User: The target is bacterial 50S ribosomal protein L7/L12.

Target sequence: MSDDNLLQIQELIDSSMSSLKTASSLLREVTGISDSSKERLATKAGSLGMSAYSGGDAKVVEGIFDGQNMVDSLGQTYPIPANYASKSKLVEGDGMKLTITDEGKFIYKQIAPIERRTMIGVLIQEDGQYKVLAEGKAYRLLLASVTFYRAEVGDQVTIIVPKNGQAIWGSVEAVIPKHLAEAAAKASLDPDHPEKSSRFRSKKGEDGELSPKLD

Starting minibinder sequence: SREMEELFRAFQELRRRLPGAAVALNLQEDPDLGPVFGIAVMAERNGRRQMMTQNVSRRNAEAFLRELRRRFGLTEEEFQRLRRALERLLRQ

Folding the sequences together gives this model.
């Protein structure tokens, strides 16, 4: 089975797990047991005045990105396409707007980006999940991001996380293959061969201009 | 494209039976897999909201359709309409 097939299987598993989490949340609502993460984001959406309304031929819902989906102030979850989330580099905590047209189309927009910081870490796989180990913590990644960047375990990954507070998810900004990261680190530490610093490549256009250079 | 509109229409037909059915499609080209669609679907079934989101390519389209059918309780006609539209779209 190719690595691409394994990554696609993992994406199916992750989607199924997202659905199981939705079912768990509904069960908790019936039994009175709250999911603390979903409740926290719903409370934040409420404190920010995020609401739902009808405008013209559409329904508009505002909410907070939870790392995979959007959560509104009532705790309702709305799906976001994983490749949109990864390509747009949505960050856990971002404010989002979802427009649902009368024809049944979703249109979504980031409306309140959270303050961000970047971290550099190493791609690992733990319990069938891709994560980045950075600053002593493992951050979950969307499988769509791993697939989009063709990242492999051991690669150096730059992630974006909320500047303040705790996050479970990291949004991939850039990936440097392991061998290139190791070569760059060796060249930096070799005093006999001063080198132009190596650069890593981000996917085109989203983070400004980057030019990869290799030793 | 015409094929993308066919798929949207196939999803829109679910609204006849599934209240609030809505879909987002996000196309991305992959050099190895060909077209890849980020698909996000939401609908009410039996008074409860169901949702599903997945990146879909030639490699997982059949598995996606089976899971979609299971989660939303698709009729045979709905399933075959979606299957046909998706297969046409992925052949490009």
């Amino acid at each position: 089975m190719s690595d691409d097939n394994l990554l696609q299987i993992q994406e199916l598993i992750d989607s199924s797990m997202s659905s199981l989490k939705t079912a768990s949340s509904l069960l908790r609502e019936v039994t009175g047991i709250s999911d603390s993460s979903k409740e926290r984001l719903a409370t934040k959406a409420g404190s920010l005045g995020m609401s739902a309304y009808s405008g013209g031929d559409a329904k508009v819902v505002e909410g907070i990105f939870d790392g995979q989906n959007m959560v509104d102030s009532l705790g309702q979850t709305y799906p976001i396409p994983a490749n949109y989330a990864s390509k747009s580099k949505l960050v856990e905590g971002d404010g989002m707007k979802l427009t649902i047209t009368d024809e049944g189309k979703f249109i979504y927009k980031q409306i309140a980006p959270i303050e961000r910081r970047t971290m550099i870490g190493v791609l690992i796989q733990e319990d069938g999940q891709y994560k980045v180990l950075a600053e002593g913590k493992a951050y979950r990644l969307l499988l769509a991001s791993v697939t989009f960047y063709r990242a492999e375990v051991g690669d150096q990954v730059t992630i974006i996380v909320p500047k303040n507070g705790q996050a479970i998810w990291g949004s991939v900004e850039a990936v440097i293959p392991k061998h290139l990261a190791e070569a760059a680190a060796k060249a930096s530490l070799d005093p006999d061969h001063p080198e132009k610093s190596s650069r890593f490549r981000s996917k085109k256009g989203e983070d400004g201009e980057l030019s990869p250079k290799l030793d | 494209s015409r094929e993308m509109e066919e798929l949207f229409r196939a999803f829109q037909e679910l609204r006849r039976r599934l209240p609030g059915a809505a879909v987002a499609l996000n196309l991305q080209e992959d050099p190895d897999l060909g077209p890849v669609f980020g698909i996000a679907v939401m609908a009410e079934r039996n008074g409860r909201r169901q949702m599903m989101t997945q990146n879909v390519s030639r490699r997982n389209a059949e598995a996606f359709l089976r899971e979609l059918r299971r989660r939303f309780g698709l009729t045979e006609e709905e399933f075959q309409r979606l299957r046909r539209a998706l297969e046409r779209l992925l052949r490009q």

All structures here, and all judgments of whether binding rises, falls or holds, are computed rather than measured.

The first variant makes two substitutions in the binder, G38Q and R49L. G38, on strand 2, grazes target P81 and N83. R49, on strand 3, hydrogen-bonds to the backbone of target T77 and rests against Y78. Does the pair leave binding unchanged?

Reply: No, predicted binding drops sharply, and the starting design remains the current lead. No reliable bound structure emerges. Glutamine may crowd a tight spot, and leucine cannot make arginine's hydrogen bond, but their effects can't be separated here.

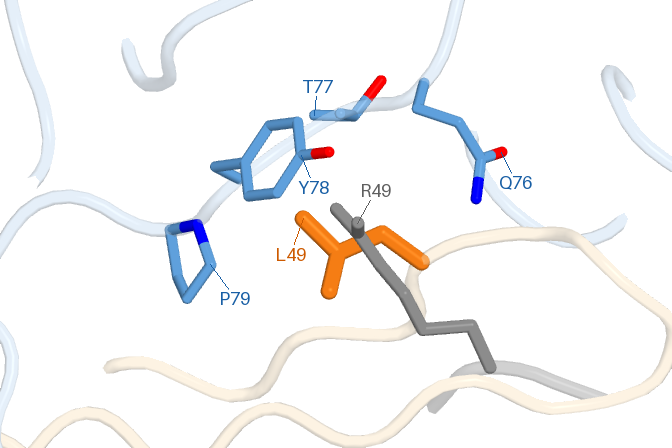
R49L overlaid on the earlier pose near target Q76, T77, Y78 and P79, with the old side chain gray, the new one orange and target residues blue. Here and below, any dashes link polar atoms that lie close in one sampled model; the text follows the consensus of the predictions, so the two can differ.

User: Binder R15, in helix 1, hydrogen-bonds to the backbone of target D102, and binder T53, on strand 3, to that of target I80. Is binding lost with R15E and T53K?

Reply: Yes, modelled binding declines steeply, and the binder has no dependable placement. Glutamate could be repelled by the target's acidic D102 and E103, while lysine may be too long for threonine's space. Either could be responsible.

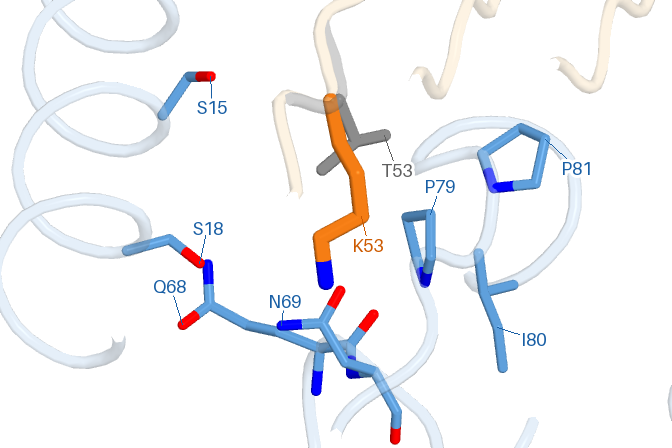
T53K overlaid on the earlier pose, near target N69, P79, I80 and P81.

User: Binder A22, on strand 1, sits against target G104 and F106, while R49 holds target T77 and Y78. Does A22K with R49P strengthen binding?

Reply: No, binding is predicted to get much weaker, with no convincing complex. Lysine probably overfills alanine's site, and proline both removes the arginine side chain and tends to disrupt strands. The starting design is still the current lead.

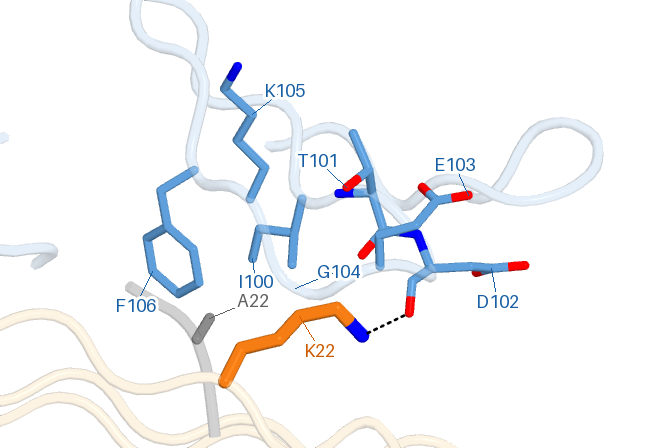
A22K beside target I100 through F106.

User: Next come Q12K and Q28E. Binder Q12, in helix 1, leans on target E103 and hydrogen-bonds to its backbone. Binder Q28, on strand 1, touches target F148. Is this variant's binding stronger or weaker?

Reply: Stronger, by prediction, and it becomes the current lead. K12 only brushes target E103, while E28 contacts and hydrogen-bonds to target N83. Elsewhere, binder R15 gains contact with target G104, binder T53 trades its hydrogen bond to target I80 for contact with P79, and binder N55 lets go of N83. The new hydrogen bond may help, as may a positive charge near E103, but neither substitution is tested alone.

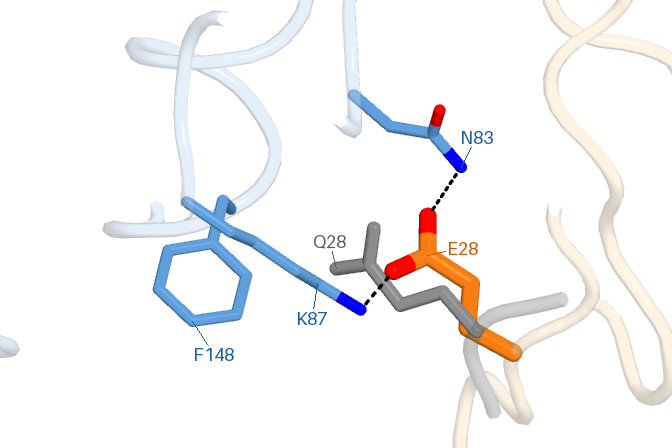
Q28E with target N83, K87 and F148.

User: Binder D30, on strand 1, forms a salt bridge with target R150. What's the verdict on D30Q?

Reply: Neutral. Computed binding is about the same, so the current lead keeps D30. Glutamine gives up the salt bridge and just skims target T147 and F148. That suggests the bridge adds little, as is common for charge pairs exposed to water.

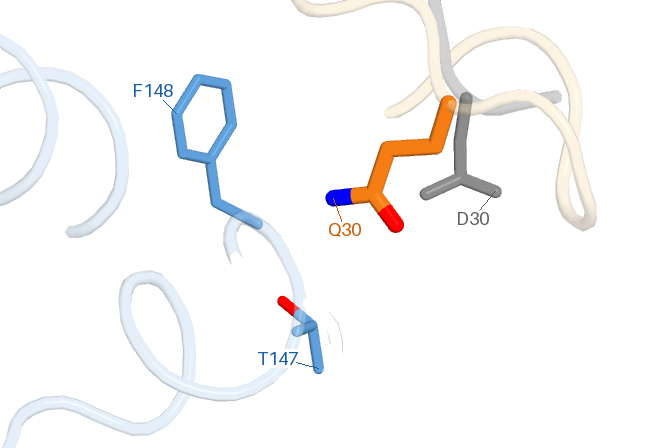
D30Q near target T147 and F148, with the old binder overlaid on the new pose.

User: Binder V23, on strand 1, makes backbone-to-backbone hydrogen bonds with target G104 and F106. Does V23I leave binding unchanged?

Reply: Yes, essentially unchanged in the prediction, and V23 stays. Isoleucine keeps the same backbone bonds, probably because both residues are branched, hydrophobic and well suited to strands. Binder M51 picks up target Y78 while binder R15 and R49 shed some contacts, with no evident net effect.

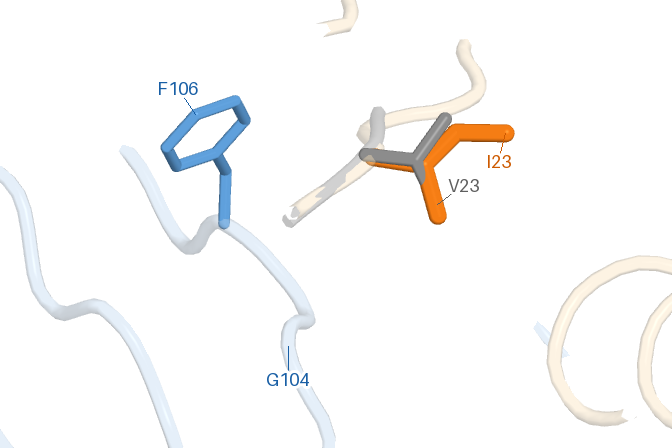
V23I alongside target G104 and F106.

User: On binder strand 1, L25 touches target L214, and E28 contacts and hydrogen-bonds to target N83. Is binding lost with L25A and E28W?

Reply: Yes, expected binding falls a long way, leaving no trustworthy pose. Alanine removes hydrophobic bulk that may support the interface or the binder's fold, and tryptophan puts a large ring at a polar contact. Which matters more is unresolved.

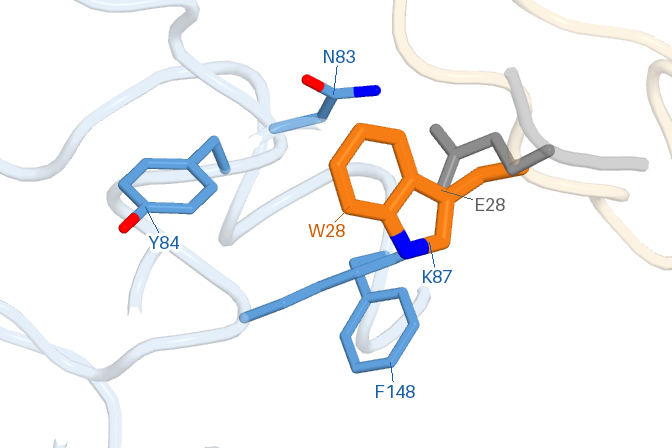
E28W overlaid on the earlier pose, near target N83, Y84, K87 and F148.

User: Binder A24, on strand 1, presses against target P81 and F106, and D30 still pairs with target R150. Does A24G with D30Q strengthen binding?

Reply: Yes, it strengthens predicted binding, and both substitutions enter the current lead. G24 lightly touches target P81, F106 and Y108, and Q30 has no lasting contact. Binder N26, M51 and N55 gain contact with target Y84, Y78 and N83, respectively, though E28 loses its hydrogen bond to N83 and R15 leaves target G104. Since D30Q alone is neutral, A24G is the likelier cause. Removing a methyl group may let the sheet settle closer to the target.

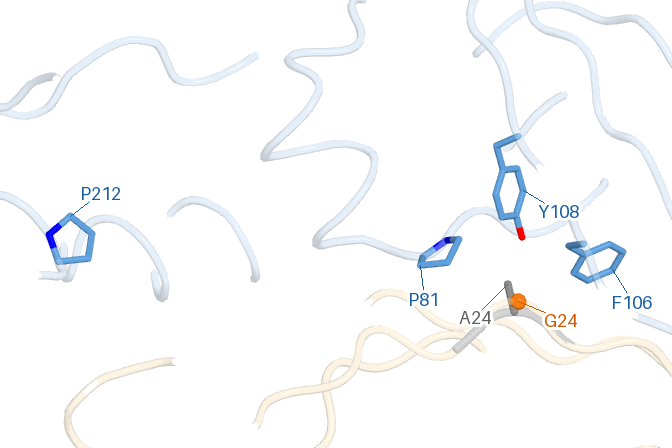
A24G with target P81, F106 and Y108.

User: Back at binder V23, whose backbone pairs with target G104 and F106, which word fits binding with V23K: stronger or weaker?

Reply: Weaker, by a wide predicted margin, and no bound arrangement is credible. Lysine has the same backbone groups, so the side chain is presumably at fault. With isoleucine tolerated, the position seems to need a hydrophobic, strand-favoring residue to keep that backbone aligned.

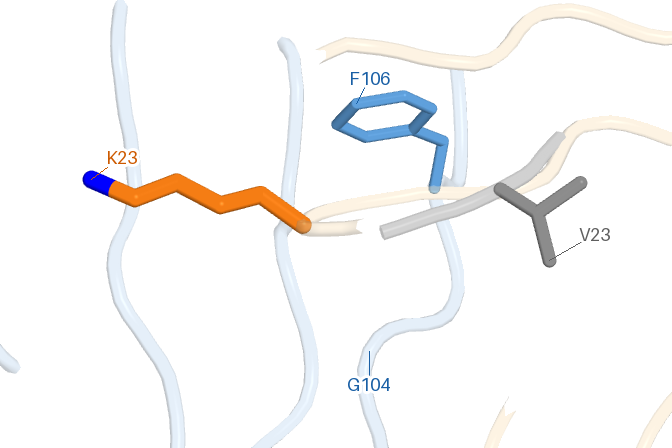
V23K overlaid on the earlier pose, beside target G104 and F106.

User: Binder V36, on strand 2, only just reaches target N83. What's the verdict on V36D?

Reply: Neutral, with modelled binding about level, so the current lead keeps V36. Aspartate rests against N83 and forms a hydrogen bond involving the backbone. The cost of stripping water from a charged group may cancel that gain.

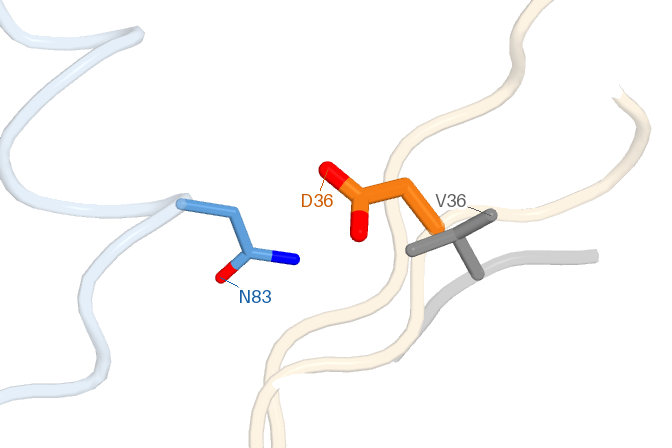
V36D next to target N83.

User: Binder A21, in a loop, grazes target G104. Binder R49 lies along target Q76 and Y78 and hydrogen-bonds to the T77 backbone. Do A21I and R49W leave binding unchanged?

Reply: No, computed binding goes far down. I21 still only grazes G104, W49 keeps just a faint touch on Q76, and binder A40 loses target I80. Losing arginine's grip is a plausible explanation, although A21I may contribute.

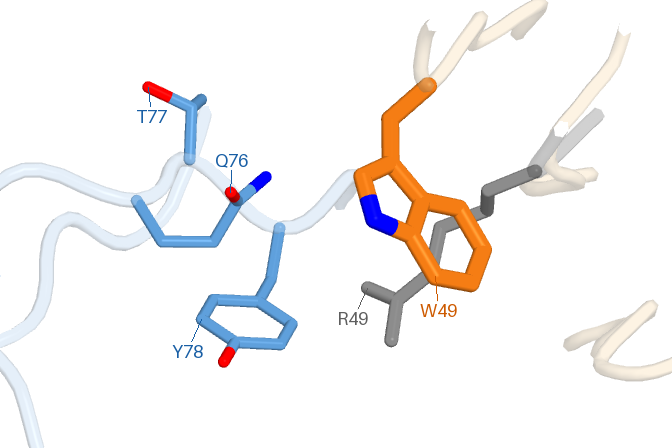
R49W with target Q76, T77 and Y78.

User: Binder G38 lies just within reach of target P81 and N83. Is binding lost with G38N alone?

Reply: Yes, it is predicted to decline severely, with no reliable docked structure. This single substitution shows that light contact doesn't make a position unimportant. Glycine probably allows a close approach that asparagine's side chain would block.

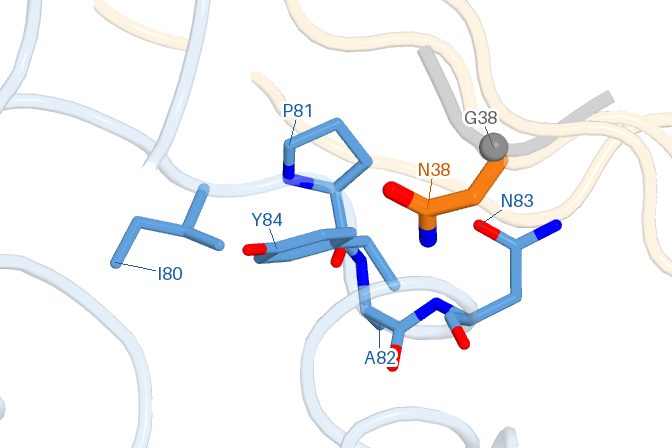
G38N overlaid on the earlier pose, near target I80 through Y84.

User: Binder A22 nestles against target G104 and F106, and G24 skims target P81, F106 and Y108. Do A22K and G24N together strengthen binding?

Reply: No, expected binding is much weaker, and the binder can't be placed with confidence. Both substitutions enlarge small residues on the face of strand 1 that meets F106, so crowding by either or both is likely.

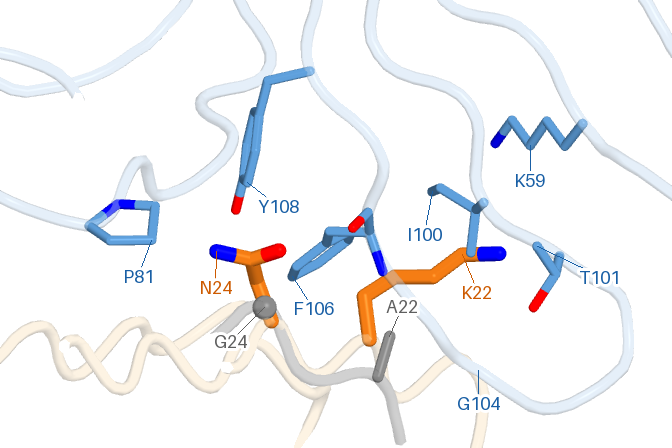
A22K and G24N overlaid on the earlier pose, near target P81, I100, G104, F106 and Y108.

User: Binder F8, in helix 1, lies against target K105, and R49 spans target Q76 to Y78. With F8Q and R49T, is binding stronger or weaker?

Reply: Far weaker, as modelled. Q8 makes no steady contact and T49 scarcely reaches Q76. Binder A40 and M51 also lose target I80 and Y78, respectively. Threonine seems too short to replace arginine, but the loss of the aromatic ring could matter too.

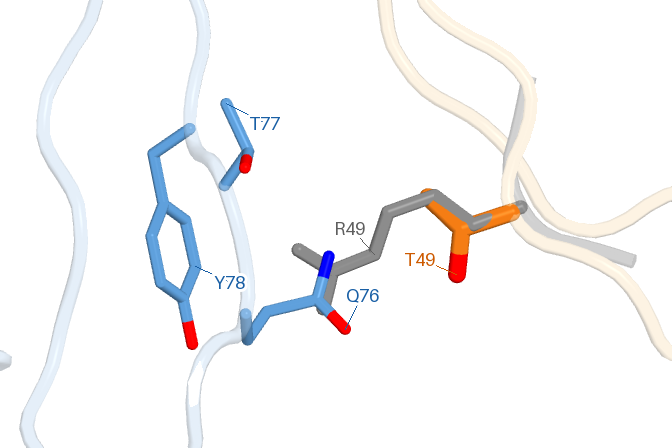
R49T with target Q76, T77 and Y78.

User: Binder A22 and V23 both meet target G104 and F106, the first by packing and the second by backbone hydrogen bonds. What's the verdict on A22R with V23E?

Reply: Unfavorable, with much weaker predicted binding and no convincing pose. Placing charged side chains at a small site and a hydrophobic one probably upsets the strand pairing, though their shares of the loss are unknown.

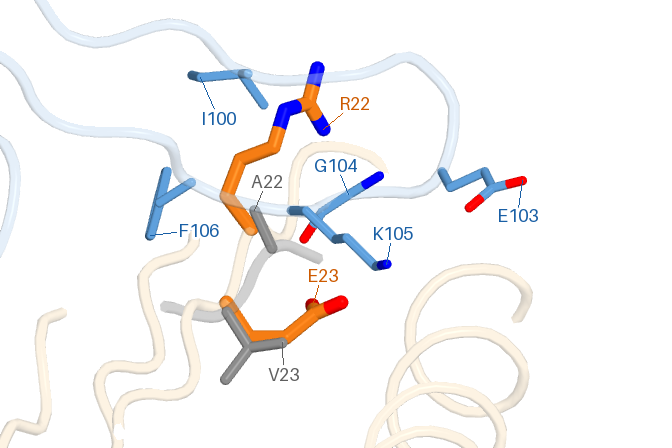
A22R and V23E overlaid on the earlier pose, near target I100 and E103 through F106.

User: Binder N55, on strand 3, rests against target N83. Does N55D leave binding unchanged?

Reply: No, predicted binding goes up, and N55D joins the current lead. D55 rests against N83 just as asparagine does, so the contacts don't explain the gain. The two residues are nearly the same shape, which hints at an effect of the negative charge.

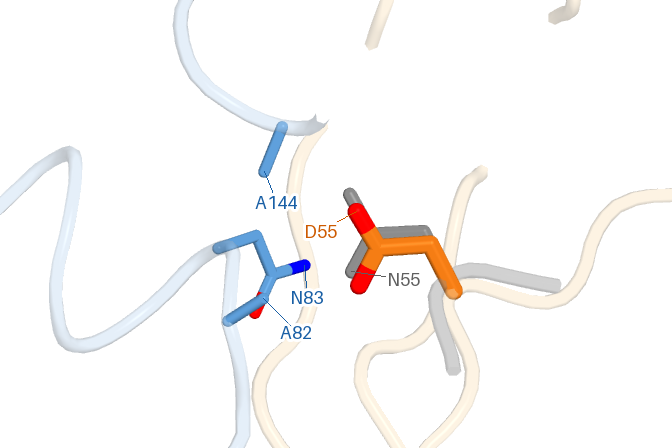
N55D with target A82, N83 and A144.

User: Binder A22 still sits against target G104 and F106. Is binding lost with A22L alone?

Reply: Yes, computed binding declines greatly, so A22 stays. Leucine keeps both contacts and adds target I100, while binder R15 hydrogen-bonds to the backbone of target E103 and binder Q30 reaches target F148. These added contacts don't account for the loss. Extra bulk may strain the neighboring strand pairing, which would also fit the lysine and arginine variants here.

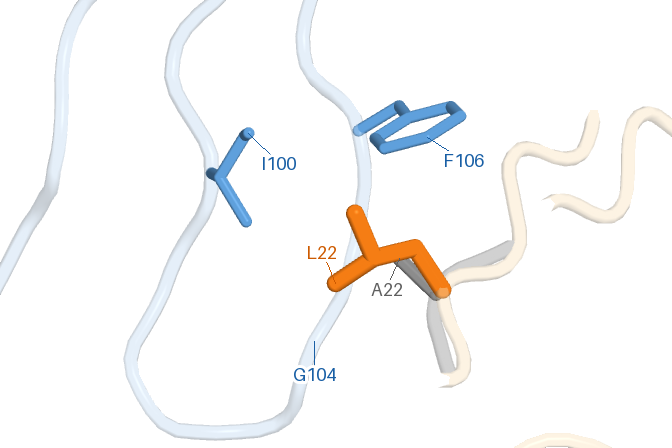
A22L with target I100, G104 and F106.

User: Binder G24 lightly touches target P81, F106 and Y108, as binder G38 does P81 and N83. Does G24N with G38L strengthen binding?

Reply: No, modelled binding gets far weaker, with no dependable complex, and neither substitution is kept. Both add side chains near P81, where they probably hold the two surfaces apart.

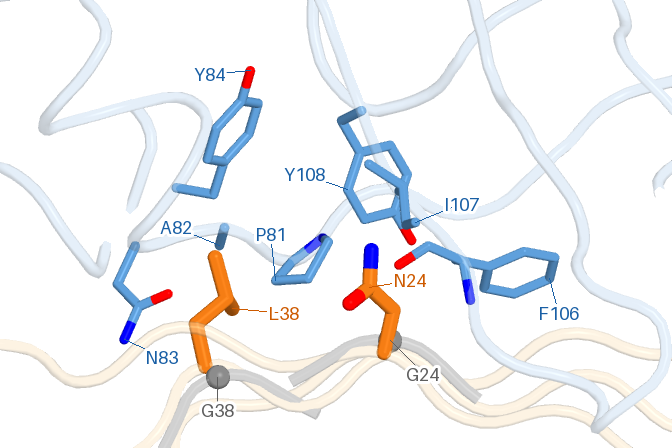
G24N and G38L overlaid on the earlier pose, near target P81, N83, F106 and Y108.

User: Which design ranks best overall?

Reply: The one carrying Q12K, A24G, Q28E, D30Q and N55D. It is predicted to bind far better than the start, and its modelled interface is confident.

Final sequence: SREMEELFRAFKELRRRLPGAAVGLNLEEQPDLGPVFGIAVMAERNGRRQMMTQDVSRRNAEAFLRELRRRFGLTEEEFQRLRRALERLLRQ

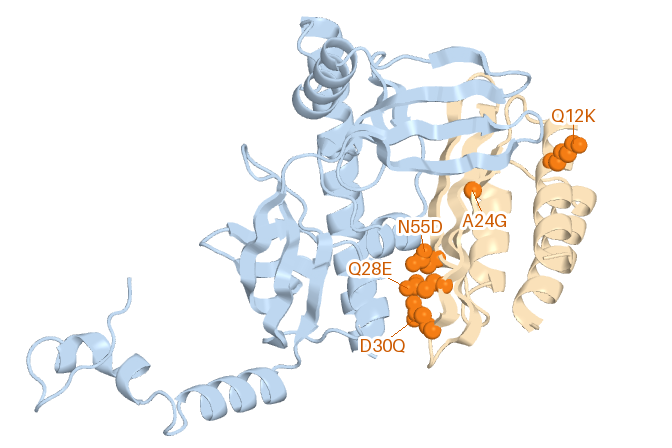
The whole final complex, with the target pale blue, the binder pale orange and side chains that differ from the start as orange spheres.

User: What does this target want from a binder?

Reply: The predictions favor a closely fitting sheet whose first strand pairs with the backbone of target G104 and F106. At binder position 23, that calls for valine or isoleucine. The positions facing target F106 and P81 do best small, with alanine at 22 and glycine at 24 and 38.

Binder A40, M42, M51 and T53 cover the target's T77 to P81 stretch with largely nonpolar contacts, and binder N26 hydrogen-bonds to target N83, though of these only T53 is varied. Arginine appears to suit position 49, reaching target Q76, T77 and Y78. Every variant replacing it fares much worse, but each carries a second substitution.

Near target N83, aspartate is favored over asparagine at binder 55, and binder K12 and E28 are favored as a pair, ending up against target E103 and F148. Binder F8 rests on target K105, and binder D32 keeps a salt bridge to target R150. Positions 30 and 36 tolerate the polar substitutions tried.

The predictions argue against added bulk at 22, 24 and 38, even when it brings more contacts, against charge at 23, and against giving up R49.